Reading a Minibinder Interface on a Bacterial DUF427 Protein

The target is a bacterial DUF427 domain-containing protein: MKATWNGHTLAESDATEEVEGNQYFPPASVNRDFLEESDTQTTCPWKGEASYYHLTDGDERAEDAAWYYPAPKDAAAQIEDHVAFYGDHVEVSA

The starting design is a 90-residue helical minibinder: SEELERAKRELDRLGREAERGLREGASDEELEEIVDRMIEVVMEAPDPEALLPLWFSLKRRLKRILEETAGRPGRISKEAYARIVRKLLV

Predicted complex (target, then binder):
């Protein structure tokens, strides 16, 4: 799986987890040069609290376009710290 | 159980209220409050896992309506749309 935004490879891995139609990339597979920490948090009733990154390359910015679960509930333990991308901004393909 | 059945009815009612709000122009605050209450109903239920099939069904339905109404003037702000989408789909 490969995640691309604005011509940049954000992540690439053959070990992604698919949950609810989203691809979750292992933390080591993510290019953090394009990620900026966000204050945004949301709650999923079964996965737990999601945290977010903004995407930026210095010229363009996509706010809260990536998310992860730093302390997921037991049912989502396999995606701990994995990063998923919001499909309206990011192309995710095999 | 009676408590679980009550939670299912409440979640379904809130889902219909959210649908109506999206279609008929409820305020950003009203819509976010409804979505927050839906999450609370699931999390506070005696067996939250028993509500997940209904929760997933409502999420799919609301996602479809959100996509149909996205960017229409005078209804829901782009910022509120993004916040609601995150709460429902992430």
């Amino acid at each position: 799986m490969k995640a691309t935004w604005n011509g940049h490879t954000l992540a690439e891995s053959d070990a992604t987890e698919e949950v609810e139609g989203n691809q979750y990339f292992p933390p080591a597979s993510v290019n953090r040069d394009f990620l900026e920490e966000s204050d945004t948090q949301t709650t999923c009733p079964w996965k737990g609290e999601a945290s977010y990154y903004h995407l930026t390359d210095g010229d363009e910015r996509a706010e809260d376009a990536a998310w992860y679960y730093p302390a997921p509930k037991d049912a989502a333990a396999q995606i701990e710290d994995h990063v998923a991308f919001y499909g309206d901004h990011v192309e995710v393909s095999a | 159980s009676e408590e679980l059945e009550r939670a299912k009815r409440e979640l379904d009612r809130l889902g219909r209220e959210a649908e109506r709000g999206l279609r008929e122009g409820a305020s950003d605050e009203e819509l976010e409050e409804i979505v927050d209450r839906m999450i609370e109903v699931v999390m506070e239920a005696p067996d939250p896992e028993a509500l997940l099939p209904l929760w997933f069904s409502l999420k799919r339905r609301l996602k479809r309506i959100l996509e149909e109404t996205a960017g229409r003037p005078g209804r829901i702000s782009k910022e509120a749309y993004a916040r609601i989408v995150r709460k429902l789909l992430v």

At the site, the target's loop residues Pro45 and Trp46 meet the binder's second and third helices, with the target's Glu20 nearby. The binder's fourth helix and tail lie against the target's aromatic strand residues Tyr52, Trp67 and Tyr86, near its Asp64. All structures and outcomes here are computed, not measured in an experiment.

What happens with lysine in place of the binder's Arg86, which touches the target's Thr42 and Tyr52 and forms a salt bridge with its Asp64? The substitution is predicted to be neutral, so the starting design remains the parent sequence. Lysine loses Thr42 but keeps the other contacts, suggesting that either positive side chain serves.

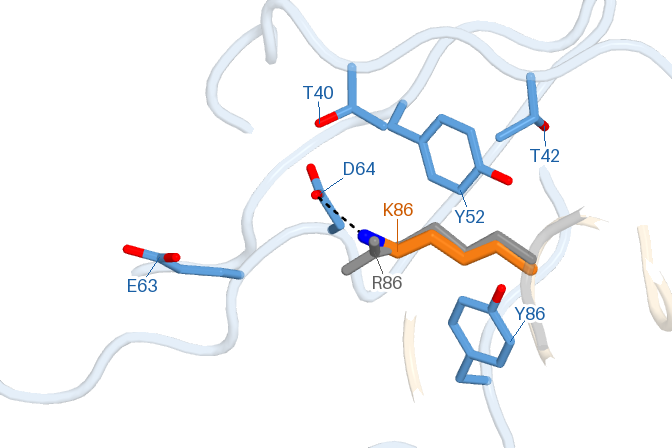
Lysine (orange) replaces binder Arg86 (gray), with target residues including Tyr52 and Asp64 in blue. Each close-up shows one of several predicted models, with close polar atoms joined by dashes; only those that persist from model to model count as bonds in the text.

How about serine in place of the binder's Met43, which rests against the target's Thr43 and Pro45? Predicted affinity hardly moves, and methionine stays. Serine only grazes those residues, so close packing here seems dispensable.

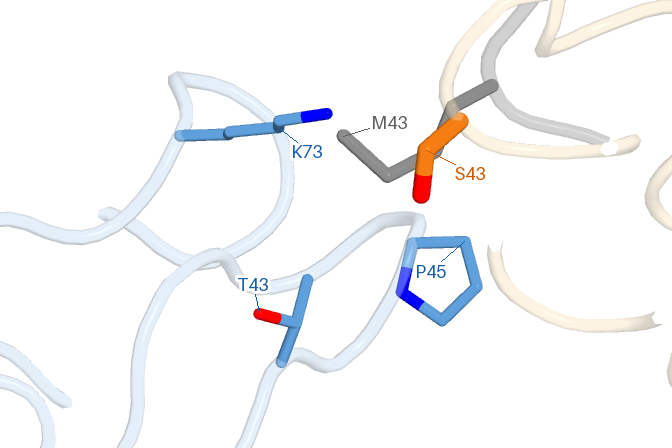
Serine replaces binder Met43 near the target's Thr43 and Pro45.

The binder's Ile39 touches the target's Pro45, while its terminal Val90 contacts the target's Tyr52 and Trp67. What follows from leucine in place of Ile39 together with isoleucine in place of Val90? This mutant comes out behind in the prediction and is dropped. It has no reliably modelled placement on the target, and neither substitution can be blamed alone.

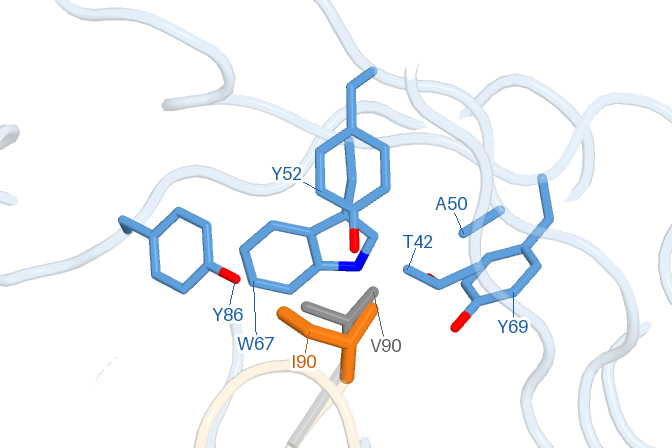
Isoleucine replaces binder Val90 near the target's Tyr52, Trp67 and Tyr69.

What of arginine in place of the binder's Tyr81, a fourth-helix residue with no persistent target contact? The result is a large predicted gain, and this mutant becomes the parent sequence. Arginine makes no lasting contact either, so the contacts do not explain the improvement.

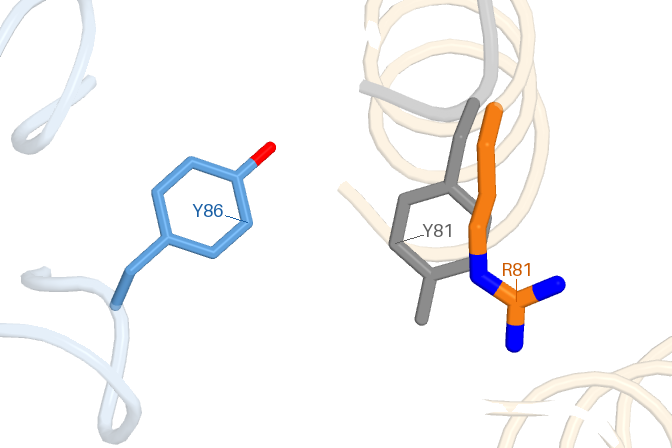
Arginine replaces binder Tyr81, shown with the target's Tyr86.

The binder's Arg86 now touches the target's Tyr52 and Tyr86 while pairing with its Asp64. How does leucine in place of Arg86 fare? Predicted affinity is lower, and arginine stays. Leucine keeps only Tyr52. Although new contacts appear elsewhere, they probably cannot repay the lost salt bridge.

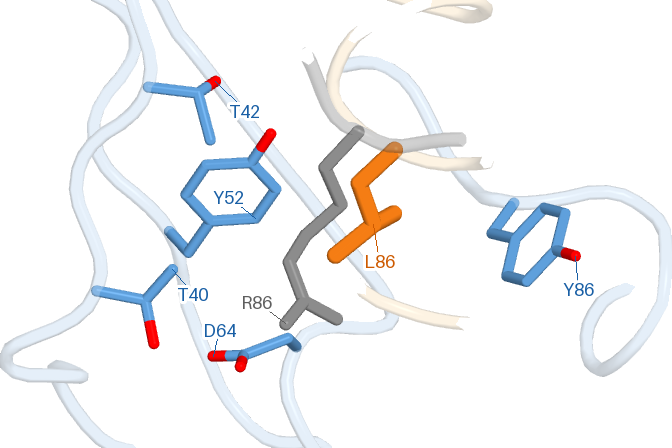
Leucine replaces binder Arg86 near the target's Tyr52 and Asp64.

The binder's Val90 lies against the target's Tyr52, Trp67 and Tyr86, with backbone hydrogen bonds to its Lys47 and Tyr69. What does leucine in place of Val90 do? It is predicted to boost binding and is carried forward. The backbone bonds now go to the target's Tyr24, Trp67 and Tyr69, and packing continues on Trp67 and Tyr86. Leucine branches farther from the backbone than valine, which may let the chain end settle more favorably.

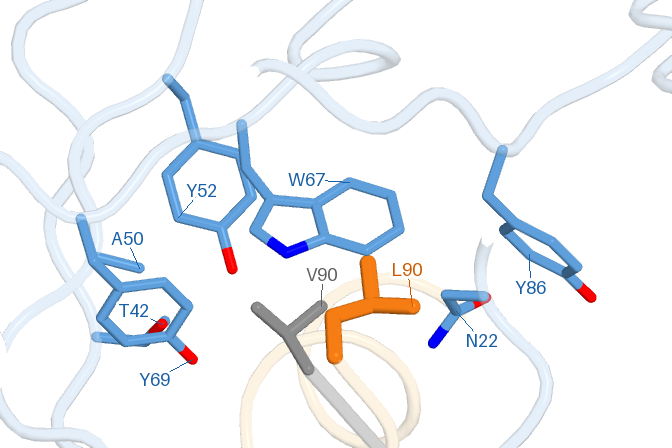
Leucine replaces binder Val90 among the target's Trp67, Tyr69 and Tyr86.

What should we expect from methionine in place of the binder's Lys87, which only brushes the target's Thr42 and Thr43? There is a large predicted loss, so lysine is retained. Methionine brushes the same pair, leaving no explanation in the contacts, though the missing positive charge may matter.

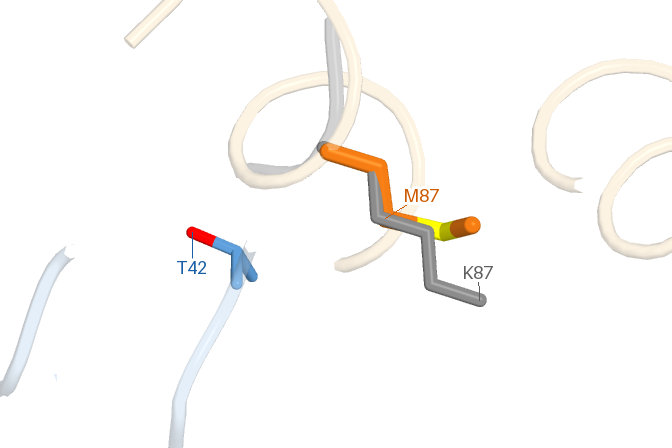
Methionine replaces binder Lys87 beside the target's Thr42.

And isoleucine in place of the binder's Leu90, which nestles against the target's Trp67 and Tyr86? The mutant comes out far behind in the prediction and is discarded. The Tyr86 contact disappears, and the backbone bonds revert to the target's Lys47 and Tyr69. Isoleucine branches next to the backbone, as valine does, so shape seems more important than size here.

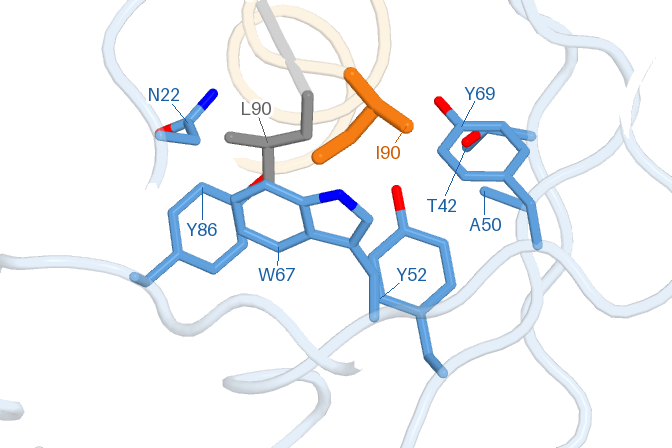
Isoleucine replaces binder Leu90 near the target's Trp67 and Tyr86.

The binder's Phe56 meets the target's Trp46, and the binder's Val85 meets the target's Tyr86. What comes of arginine in place of Phe56 plus alanine in place of Val85? Together they are predicted to be strongly deleterious, and the parent sequence stands. No dependable bound arrangement emerges. Weakening both hydrophobic contacts is a plausible cause, but their shares cannot be separated.

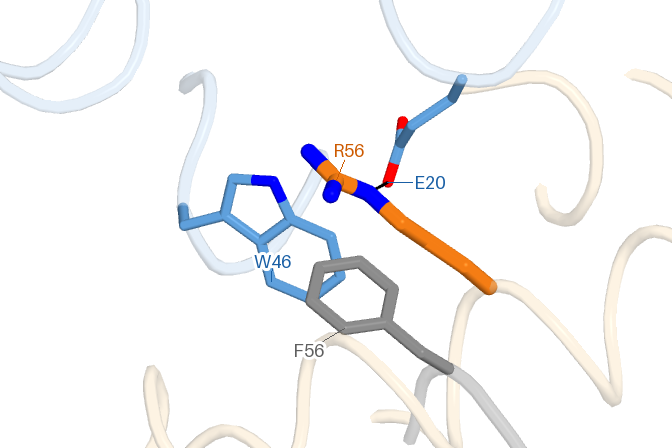
Arginine replaces binder Phe56 near the target's Glu20 and Trp46.

The binder's Leu52, on the third helix, also leans on the target's Trp46. How does valine in place of Leu52 compare? Predicted affinity is much lower, so leucine stays. Valine still touches Trp46, and the binder's Phe56 gains contact with the target's Glu20. The contacts offer no clear reason, though a shorter side chain may cover the tryptophan ring less well.

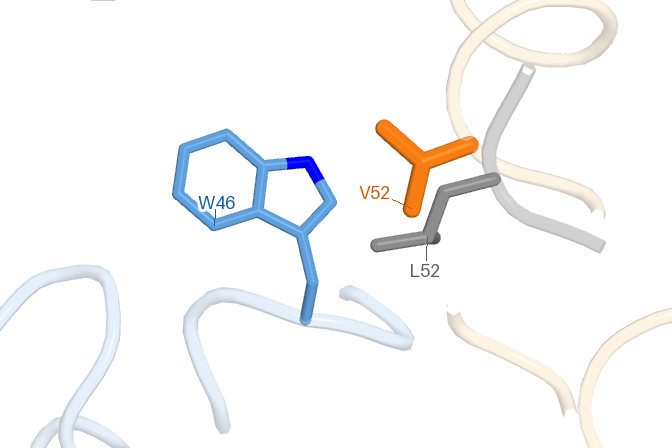
Valine replaces binder Leu52 beside the target's Trp46.

The binder's Trp55 sits against the target's Pro45, and the binder's Leu90 against the target's Trp67 and Tyr86. What about tyrosine in place of Trp55 with proline in place of Leu90? The pair is predicted to diminish binding sharply and is not kept. Tyrosine preserves the Pro45 contact, while proline trades Tyr86 for the target's Tyr52 and adopts valine's backbone bonding pattern. A stiffened tail may contribute, but neither substitution is tested alone.

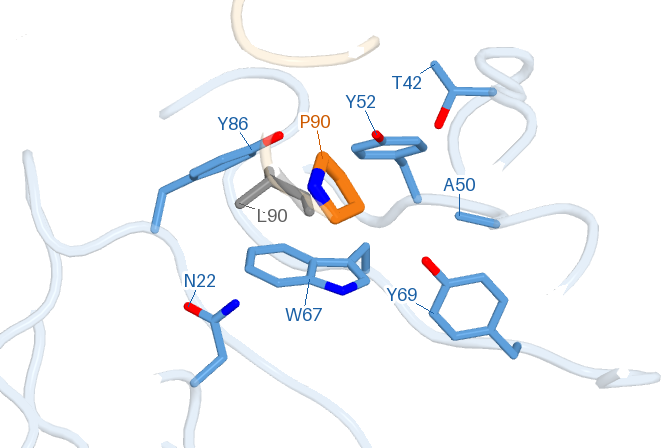
Proline replaces binder Leu90 among the target's Tyr52, Trp67 and Tyr86.

Back beside the target's Thr43 and Pro45, what does aspartate in place of the binder's Met43 bring? It brings a large predicted loss, and the parent sequence is unchanged. Aspartate makes only glancing contact, but so does the tolerated serine. The likelier problem is a negative charge partly shielded from water without a partner.

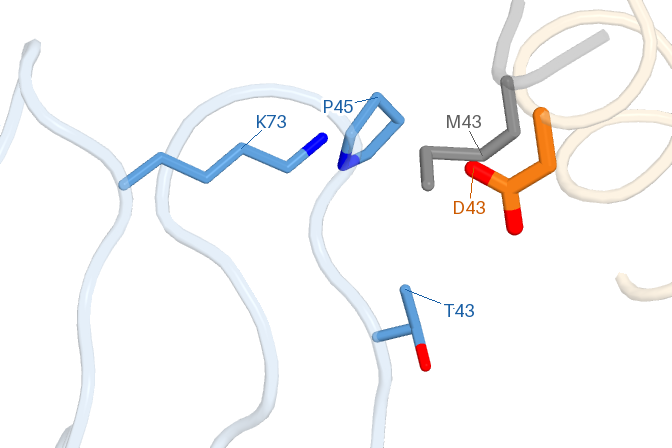
Aspartate replaces binder Met43 near the target's Thr43 and Pro45.

The binder's Pro48, in the third helix, has no consistent target contact, while its Leu90 touches the target's Trp67 and Tyr86. What happens with methionine in place of Pro48 and histidine in place of Leu90? This mutant comes out ahead in the prediction and becomes the parent sequence. Methionine reaches the target's Pro45 and Trp46. Histidine keeps leucine's contacts, adding a backbone hydrogen bond to the target's Lys47 and a side-chain one to its Tyr52. The extra hydrophobic cover, the polar ring or both could be responsible.

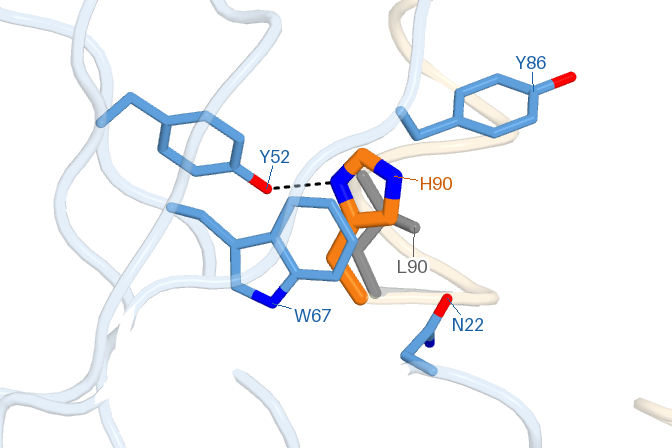
Histidine replaces binder Leu90 among the target's Tyr52, Trp67 and Tyr86.

The binder's Leu52 and Phe56 both contact the target's Trp46, with Phe56 also touching the target's Glu20. How does valine in place of Leu52 fare alongside tyrosine in place of Phe56? Predicted affinity is far lower, and neither is adopted. Both still touch Trp46 and tyrosine hydrogen-bonds to Glu20, while the binder's Trp55 shifts from the target's Pro45 to Trp46. Valine's earlier showing suggests it could account for the loss, leaving tyrosine's effect unknown.

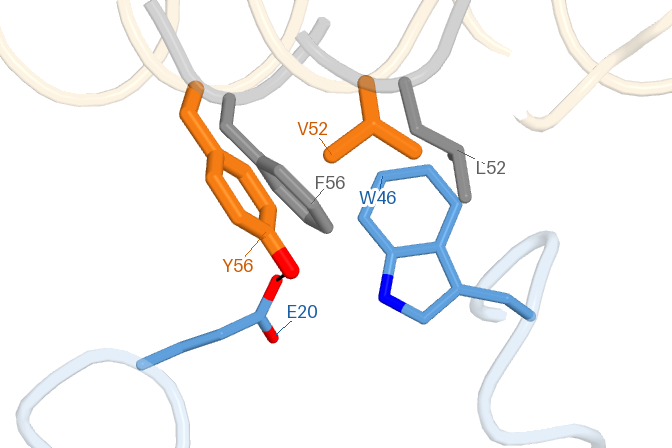
Valine and tyrosine replace binder Leu52 and Phe56 near the target's Glu20 and Trp46.

What is the effect of leucine in place of the binder's Trp55, which lies against the target's Pro45? The mutant comes out about level in the prediction, so tryptophan remains. Leucine scarcely reaches Pro45, suggesting that a large ring is not essential here.

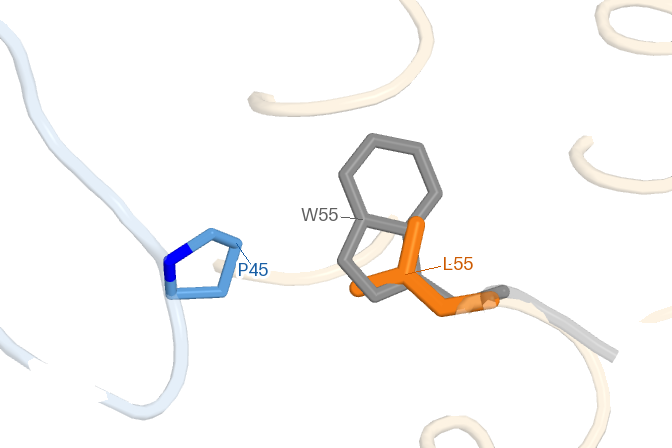
Leucine replaces binder Trp55 beside the target's Pro45.

And what of isoleucine in place of the binder's Arg86, still touching the target's Tyr52 and paired with its Asp64? The substitution is predicted to be highly deleterious and is left out. Isoleucine contacts the target's Thr42 and Tyr52 but cannot form the salt bridge. Taken with lysine and leucine, this points to charge as the feature that counts.

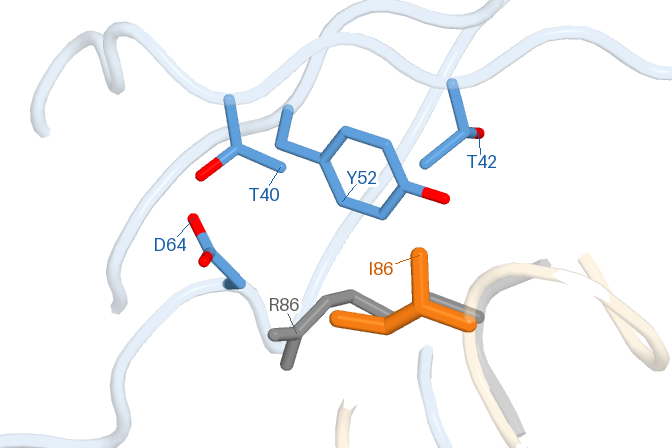
Isoleucine replaces binder Arg86 near the target's Thr42, Tyr52 and Asp64.

The best design carries methionine in place of Pro48, arginine in place of Tyr81 and histidine in place of Val90. It comes out far ahead of the start in the prediction, with a confidently modelled interface.

Its sequence is: SEELERAKRELDRLGREAERGLREGASDEELEEIVDRMIEVVMEAPDMEALLPLWFSLKRRLKRILEETAGRPGRISKEARARIVRKLLH

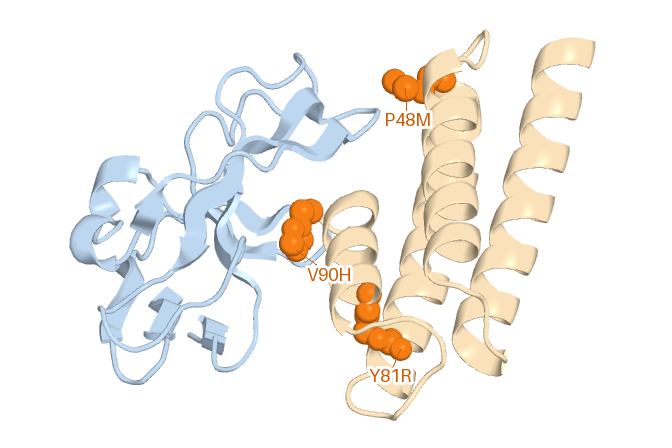
The final complex shows the target in pale blue and the binder in pale orange, with side chains that differ from the start as orange spheres.

So what does this target want from a binder? Around its Pro45 and Trp46, the predictions favor hydrophobic cover, supplied by binder residues including Met48, Leu52 and Phe56, while binder positions 43 and 55 tolerate serine and leucine respectively. Opposite the target's Asp64, they favor arginine or lysine at binder position 86. Further modelled salt bridges join the binder's Lys59 and Lys78 to the target's Glu20 and Asp88, though neither is tested. The binder's Arg81 and Lys87 are also favored, for reasons the contacts leave open.

At binder position 90, the predictions favor leucine, or histidine as tested alongside Met48. Both lie against the target's Trp67 and Tyr86 with backbone hydrogen bonds to its Tyr24, Trp67 and Tyr69. The binder choices they argue against are isoleucine at that terminal position, valine at 52, aspartate at 43, and a hydrophobic side chain in place of the positive charge at 86 or 87.